Nanobody mutants against UPF0235 protein DRI91_05080

The target was UPF0235 protein DRI91_05080 from an Aquificota bacterium.

Target sequence: MVSWYREGNRGTIIKVKVIPRSSKPGVQGVEGEYLKVRLKSPPVEGKANRELVEVLAKVLGVSKGQVEIIRGVKGRVKEVMLSGVRPEELEDLA

Starting nanobody, numbered sequentially rather than by an antibody scheme: EVQLVESGGGVVQPGGSLRLSCVASRIGYELKVMAWYRQTPGNQRDWLATITSYGGTNYADSVKGRFTVSRDNAKNTVYLQMNSLRPEDTALYYCRDELKDYWGQGTLVTVSS

Predicted complex (target, then binder):
């Protein structure tokens, strides 16, 4: 099974692909092994990473402190730790 | 396309409370990631709160501690409980399906002496 998420030691890890410079930021949906997320910002700036955290926290109903980029800080493809989020809670986004 | 319908707006004095409700017009429409926004004339809509199918919630700092979003799955309804209301809370309040980008018509809340 190719999945866009996996269980981690303190929550769920999701694979995200950022679509930069979008006029309509938000979660686009799952394509292949990635959750695609549209951002206004370019993908390699601190603003883009902060925007990603904010978008994910909003749509998952969690605090920003529960959302941590753990891999791919400077790329469009990222792994994000979601502390306290169970895999079934991701079904809303798929 | 689905229509979201807000209700529960009205006139209340400062310090008062109101509870807003949001339902979908289509029977059986699943309310997944739902949010509340508000808008004053000449401004963009400001996000207030989100609730997920699984009960996760998040709030804008401006309403944290005063507003509570909740849902009742038996009634397929999302609520916004607004406490300790202030004149600056006066606005048109909308619910939104965050993933499908559906909006309601809005319900007016006026907080005044």
């Amino acid at each position: 099974m190719v999945s866009w998420y996996r269980e981690g030691n303190r929550g769920t890890i999701i694979k995200v692909k950022v679509i930069p410079r979008s006029s309509k930021p938000g979660v686009q949906g799952v394509e292949g092994e990635y959750l695609k997320v549209r951002l206004k910002s370019p993908p390699v700036e601190g603003k883009a990473n902060r925007e990603l955290v904010e978008v994910l926290a909003k749509v998952l109903g969690v605090s920003k402190g529960q959302v941590e980029i753990i891999r791919g800080v400077k790329g469009r493809v990222k792994e994000v730790m979601l502390s306290g989020v169970r895999p079934e809670e991701l079904e809303d986004l798929a | 396309e689905v229509q979201l319908v807000e209700s529960g707006g009205g006139v209340v004095q400062p310090g008062g409370s109101l509870r807003l409700s949001c339902v979908a017009s289509r029977i059986g429409y699943e309310l997944k990631v739902m949010a509340w926004y508000r808008q004053t004339p000449g401004n963009q809509r400001d996000w207030l709160a989100t609730i997920t199918s699984y009960g996760g919630t998040n709030y804008a700092d401006s309403v944290k501690g005063r507003f509570t979003v909740s849902r009742d799955n038996a009634k397929n309804t999302v609520y916004l409980q607004m406490n300790s209301l202030r004149p600056e809370d006066t606005a048109l309040y909308y619910c939104r399906d965050e993933l499908k980008d559906y909006w309601g018509q809005g319900t007016l809340v006026t907080v005044s002496s």

All structures and effects on binding were predicted by computer, and none was measured.

1. The CDR2 mutant T52->R came out behind the starting design in the prediction. The threonine had rested against target L60, whereas the arginine reached target G61 and V62, hydrogen bonded to the G84 backbone and formed a salt bridge with E89. The nanobody shifted, losing contacts that included its W47 against target K58 and its S53 backbone hydrogen bond to target D92. That displacement may have outweighed the gains, and the starting design remained the current lead.

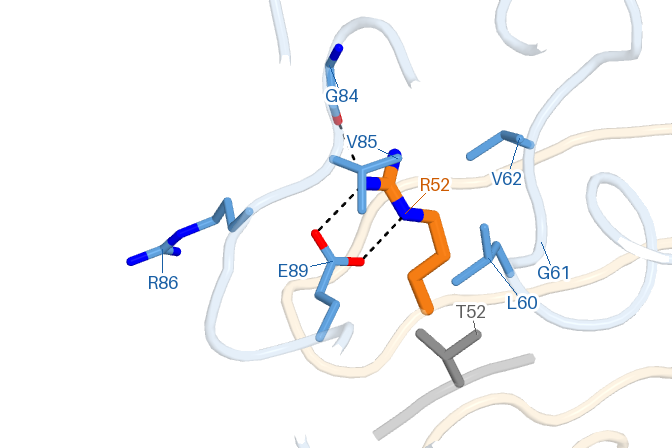
T52->R near target L60, G61, V62, G84 and E89, with the old side chain in gray, the new one in orange and target residues in blue. These views use one predicted model apiece and draw its polar contacts as dashes; the text follows the consensus of the predictions, so the two can differ.

2. T50->S, also in CDR2, finished about level with the current lead and was not kept. Threonine and serine both only grazed target K58. The mutation removed a methyl group while preserving the hydroxyl, so the methyl probably contributed little in this pose.

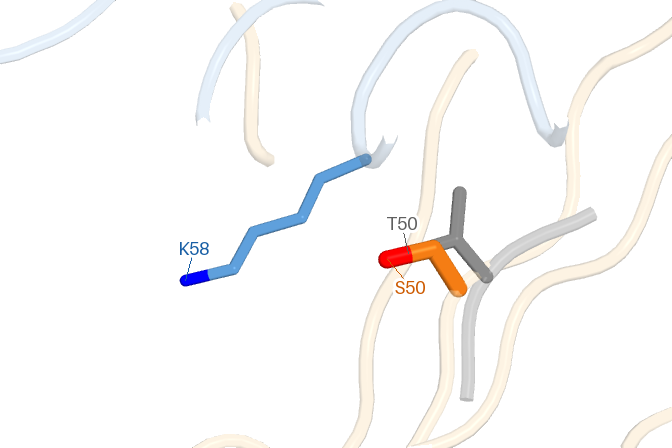
T50->S beside target K58.

3. The prediction put S53->M/D101->R far behind the current lead. In CDR2, S53 had hydrogen bonded to target D92 through both backbone and side chain, and in CDR3, D101 had formed a salt bridge with target K24. The mutant could not be placed reliably on the target. Losing the hydroxyl or putting a positive charge by the lysine could each have hurt, but their effects were not separated.

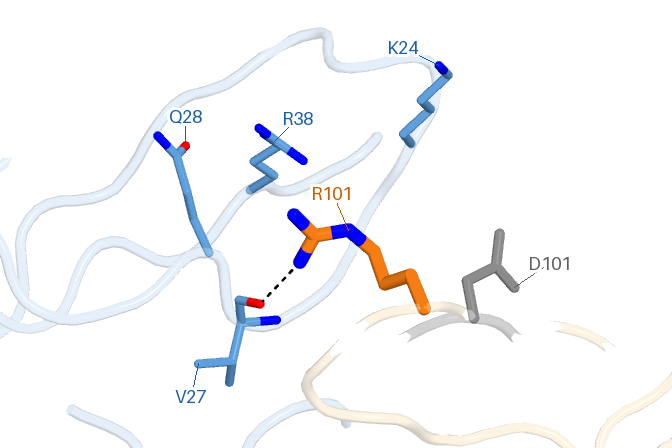
D101->R with target K24, V27, Q28 and R38.

4. With T52->S, the nanobody came out far behind in the prediction. No dependable binding mode emerged, so the serine's contacts were uncertain. Serine keeps threonine's hydroxyl but lacks its methyl, which suggests that the compact, branched shape lying against target L60 mattered.

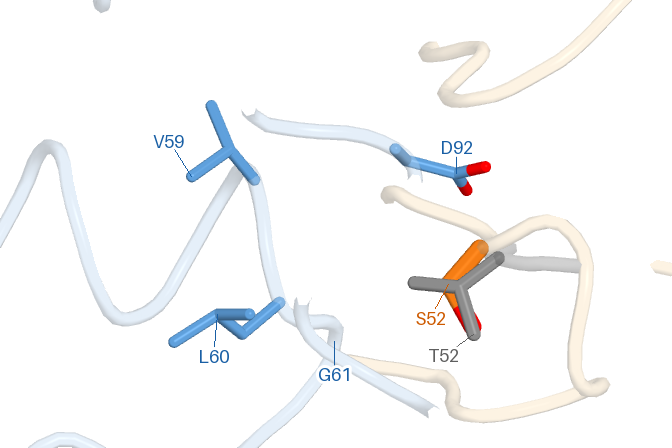
T52->S near target V59, L60, G61 and D92.

5. T52->Q likewise fell far behind the current lead. A longer, flexible amide replaced the threonine next to target L60, and the modelled complex became uncertain. With arginine, serine and glutamine all trailing threonine, this position appeared to suit a short, branched side chain against the leucine.

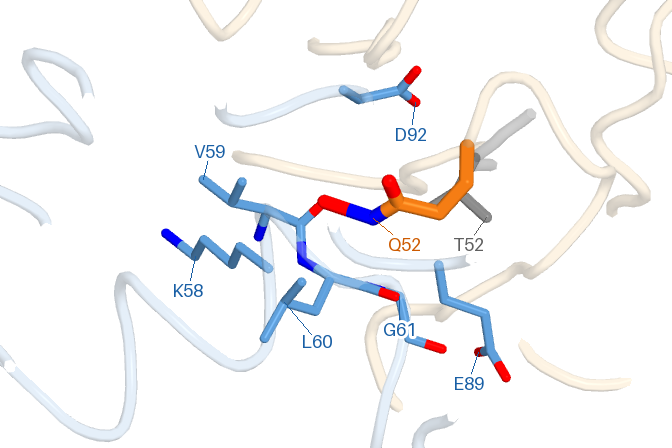
T52->Q among target V59, L60, G61, E89 and D92.

6. The double mutant S53->P/D101->T ended far behind in the prediction. Proline has neither a hydroxyl nor a backbone NH to offer target D92, and threonine cannot reproduce the aspartate's salt bridge with target K24. The nanobody's position on the target was left in doubt, and either mutation, or both, may have been responsible.

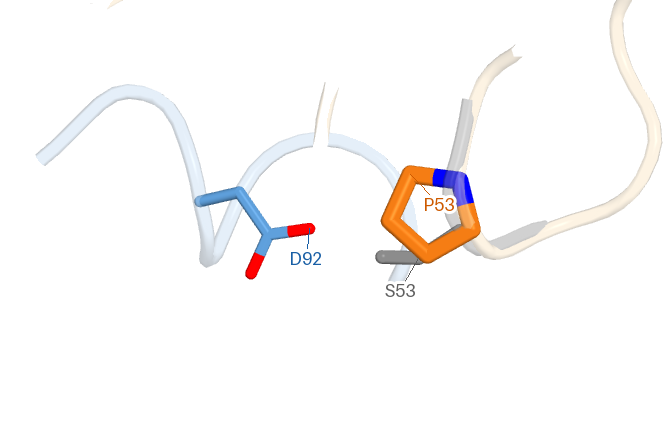
S53->P beside target D92.

7. Y54->R, in CDR2, came out behind the current lead. Like the tyrosine, the arginine lay along target E88 and E89 and hydrogen bonded to the E88 backbone. It also added a salt bridge with target E91, while nanobody T50 and N58 gained contacts and L99 lost touch with target L93. The contacts did not clearly explain the result, though a flat ring may suit this surface better than a flexible charged chain.

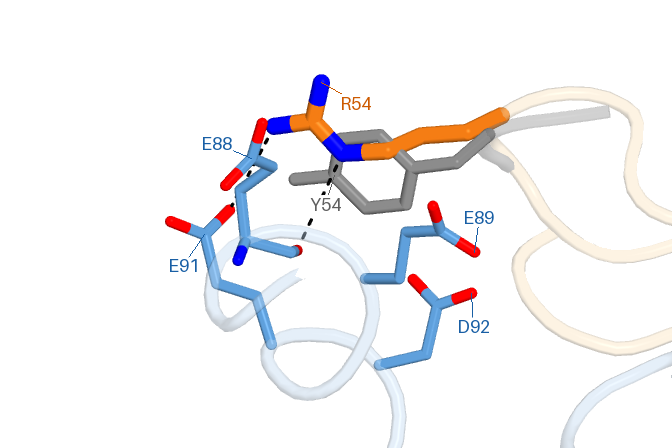
Y54->R with target E88, E89, E91 and D92.

8. At the same position, Y54->D landed far behind in the prediction. It gave no trustworthy arrangement of the two proteins. Aspartate removed the ring that had covered target E88 and E89 and brought a negative charge to an acidic helix, so lost packing and repulsion were both plausible causes.

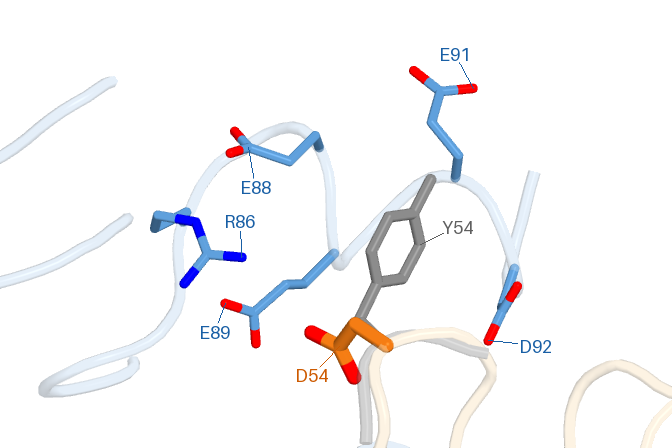
Y54->D laid onto the earlier design's pose, near target R86, E88, E89, E91 and D92.

9. The CDR1 mutation K32->N left the nanobody far behind the current lead. The lysine had leaned against target D92, and with asparagine the complex could not be modelled with confidence. The shorter, neutral side chain probably lacked the reach or the positive charge that suited this acidic neighbor.

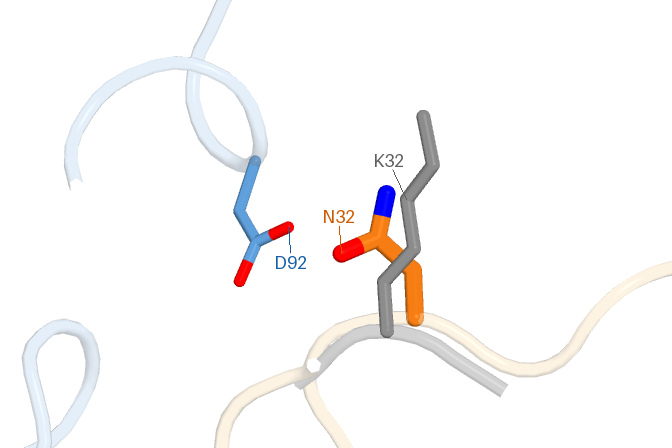
K32->N beside target D92.

10. In the prediction, the CDR2 mutant N58->H came out far behind. The asparagine had touched target G61 and hydrogen bonded to the backbone of target V62. Histidine spread across target A57, K58, G61 and V62 but lacked that bond, and nanobody L99 lost its contact with target L93. Broader contact apparently did not make up for a well-placed hydrogen bond.

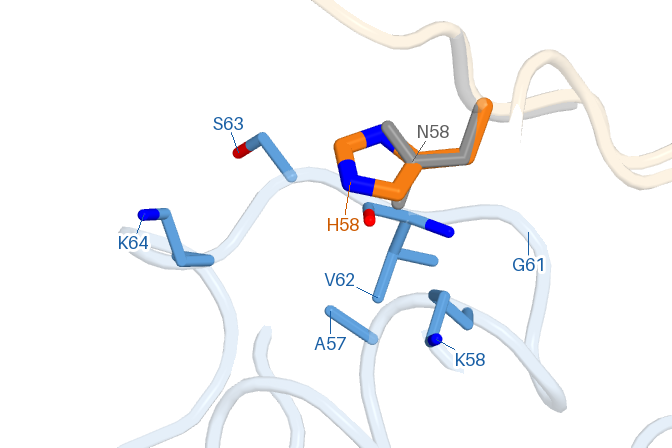
N58->H near target A57, K58, G61 and V62.

11. V33->N, in CDR1, dropped far behind the current lead. The valine had sat against target V59 and D92, whereas the mutant had no reliable placement. A polar amide is costly to bury without hydrogen-bond partners, and it was probably a poor match for the nonpolar side chain of target V59.

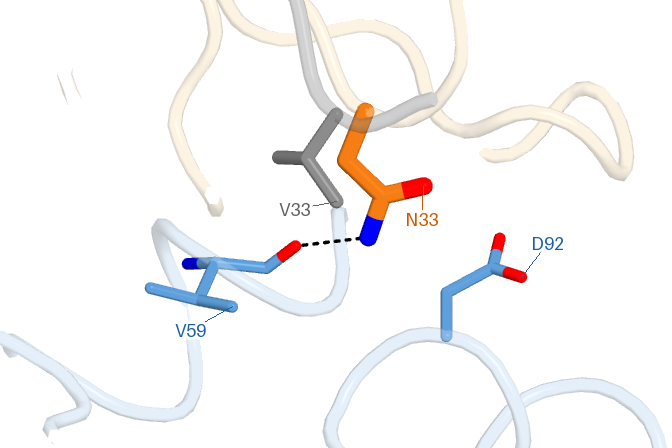
V33->N with target V59 and D92.

12. The prediction placed S53->A behind the current lead. The serine's hydrogen bonds to target D92 disappeared, leaving the alanine in only faint contact with it. Nanobody K32 gained a salt bridge with that aspartate, while nanobody V33 lost contact with it. This single mutation suggested that a polar link from position 53 to target D92 was useful.

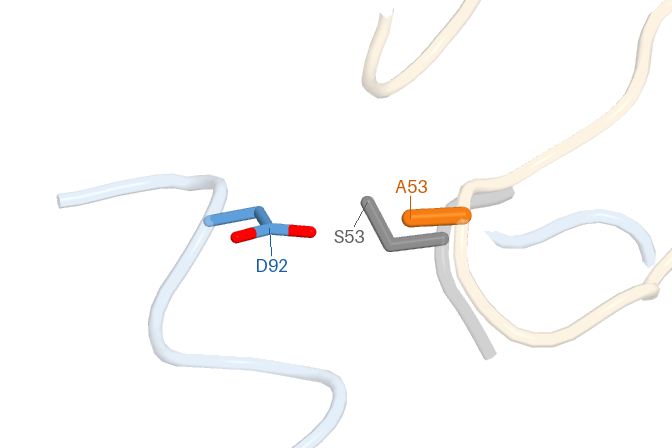
S53->A beside target D92.

13. G56->R, in CDR2, came out ahead in the prediction and became the current lead. Glycine had only brushed target G61. Arginine lay across target G61, V62 and E89, with a hydrogen bond to the G84 backbone and a salt bridge to E89. Nanobody T57 lost its backbone hydrogen bond with target G61, while nanobody T50 gained a bond to the target K58 backbone. Arginine at 52 had reached the same patch, but position 56 probably offered a better approach because T52 stayed in place.

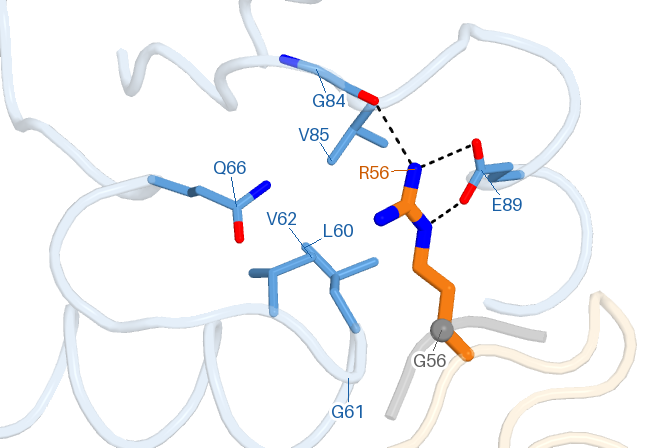
G56->R among target G61, V62, G84 and E89.

14. Added on top of R56, T50->A/S53->Y finished far behind the current lead. Alanine removed the hydroxyl with which T50 now bonded to the target K58 backbone, and tyrosine put a bulky ring where serine had bonded to target D92. The resulting complex was too uncertain to interpret, and the loss could not be assigned to either mutation.

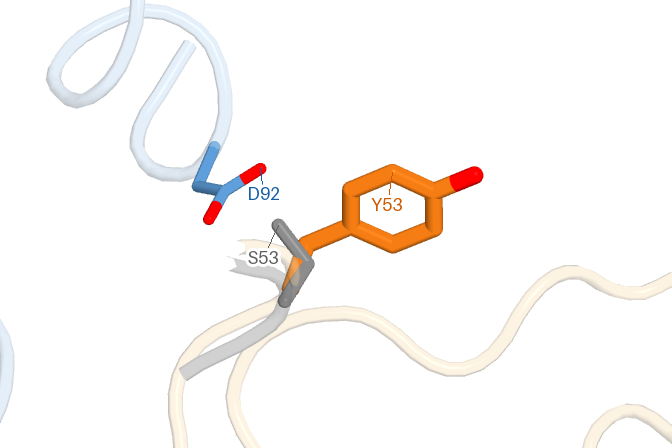
S53->Y beside target D92.

15. S53->R/Y54->W moved ahead in the prediction, and both mutations joined R56 in the current lead. Arginine replaced the serine's hydrogen bond to target D92 with a salt bridge. Tryptophan gave up the tyrosine's bond to the target E88 backbone but covered D92 as well as E88 and E89, while nanobody L99 lost a contact with target V27. A positive charge beside a broad ring plausibly suited the acidic helix, although neither mutation was tested alone.

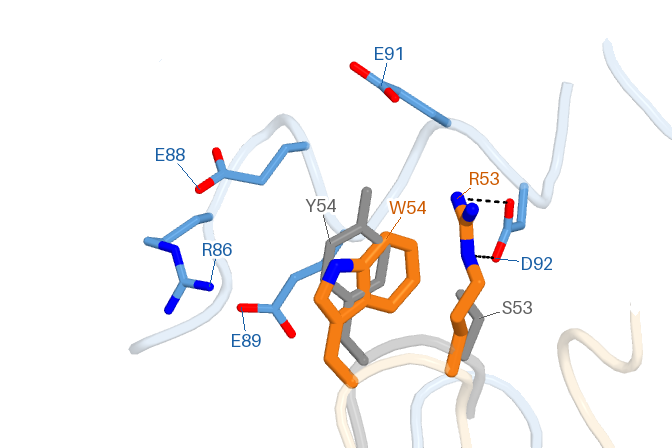
S53->R/Y54->W near target E88, E89, E91 and D92.

16. The CDR1 mutant Y29->S came out ahead of the current lead and replaced it. Neither tyrosine nor serine made lasting contact with the target. Elsewhere, nanobody R53 settled against target D92 and nanobody W54 hydrogen bonded to it, while nanobody T52 and L99 lost contact with target L60 and D92, respectively. The contacts gave no direct explanation, so the predicted gain may have come through loop shape.

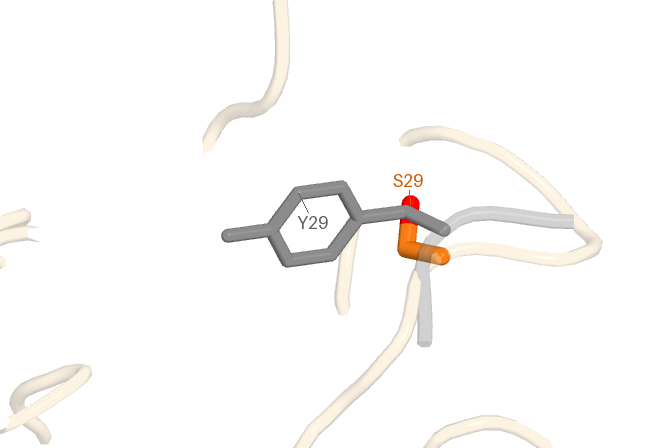
Y29->S, with no target residue close enough to be drawn.

17. With E98->L in CDR3, the prediction was about even, and the current lead stood. The glutamate had no consistent partner on the target, whereas leucine reached target V59. Nanobody T52 and L99 regained their contacts with target L60 and D92, but the nanobody's R53 packing and W54 hydrogen bond at target D92 were lost. These changes may have cancelled out.

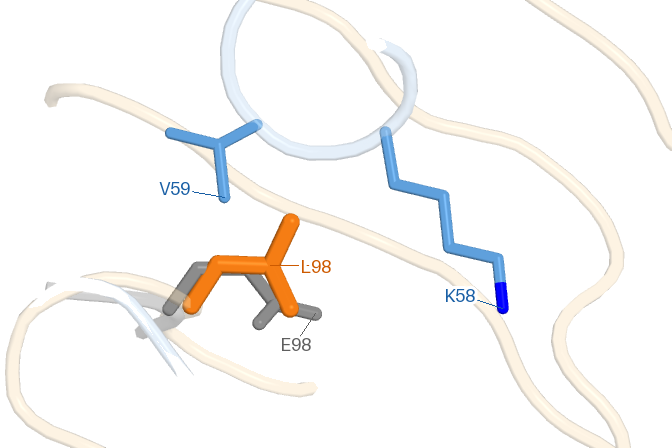
E98->L with target K58 and V59.

18. V33->Y came out far behind in the prediction. In the current lead the valine touched only target V59, while tyrosine also reached target L60, D92 and L93 and hydrogen bonded to the E89 backbone. Nanobody R53 no longer lay snugly against target D92, so the ring may have crowded the interface despite its added contacts. Together with V33->N, this pointed to a need for a side chain both small and nonpolar.

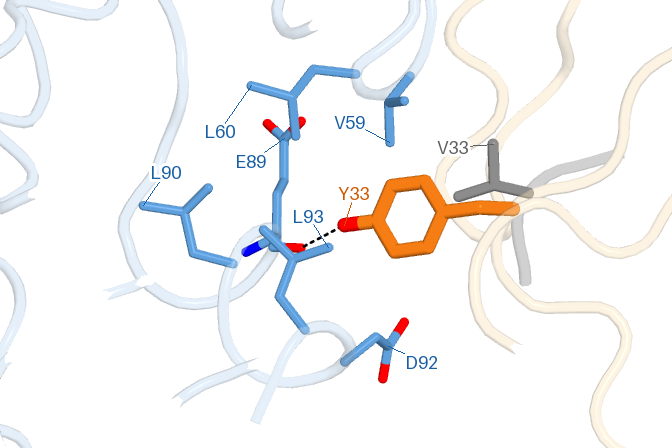
V33->Y among target V59, L60, E89, D92 and L93.

19. The CDR2 mutant T57->S roughly tied with the current lead and was not carried forward. Both side chains made only glancing contact with target G61, so the threonine's methyl seemed dispensable. Nanobody T52 again touched target L60, without a clear predicted benefit.

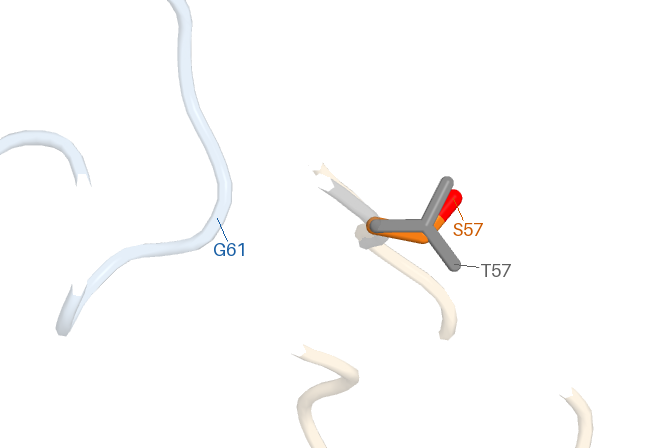
T57->S beside target G61.

The best design overall was mutant 16, which carried Y29->S/S53->R/Y54->W/G56->R. It came out far ahead of the starting nanobody in the prediction, with a confidently modelled interface.

Final sequence: EVQLVESGGGVVQPGGSLRLSCVASRIGSELKVMAWYRQTPGNQRDWLATITRWGRTNYADSVKGRFTVSRDNAKNTVYLQMNSLRPEDTALYYCRDELKDYWGQGTLVTVSS

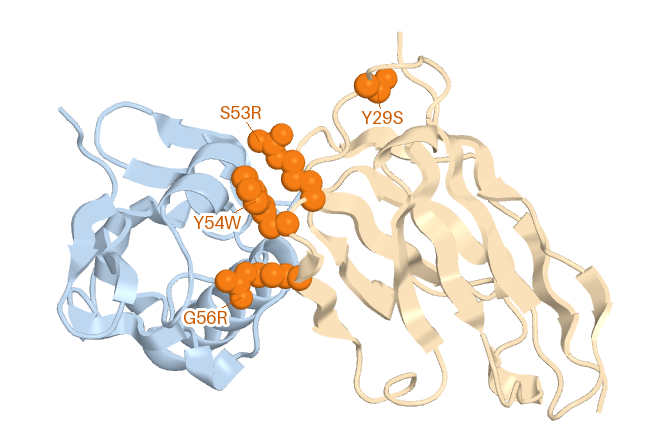
The whole final complex, with the target in pale blue, the nanobody in pale orange and the side chains that differ from the start as orange spheres.

The predictions favored a binder whose CDR2 engaged both the target's acidic helix at E88, E89 and D92 and its stretch from K58 to V62. On the acidic side, they preferred arginine at binder position 56, reaching target E89 and the G84 backbone, and arginine at 53 paired with tryptophan at 54 around target D92, supported by binder K32. Along the other stretch, they favored a small nonpolar residue at binder 33 against target V59, threonine at 52 near target L60, and asparagine at 58 bonding to the target V62 backbone. Binder W47 and T50 at target K58, and binder L99 at target L93, completed the interface. Away from direct contact, serine was preferred to tyrosine at binder 29.

The predictions argued against an acidic or non-aromatic residue at binder 54, a polar or bulky one at 33, and replacing K32, T52 or N58 with the alternatives tried. They also disfavored giving up the polar link between binder 53 and target D92. Extra contacts alone were a poor guide, since larger side chains at binder 33, 52 and 58 touched more of the target and still came out behind.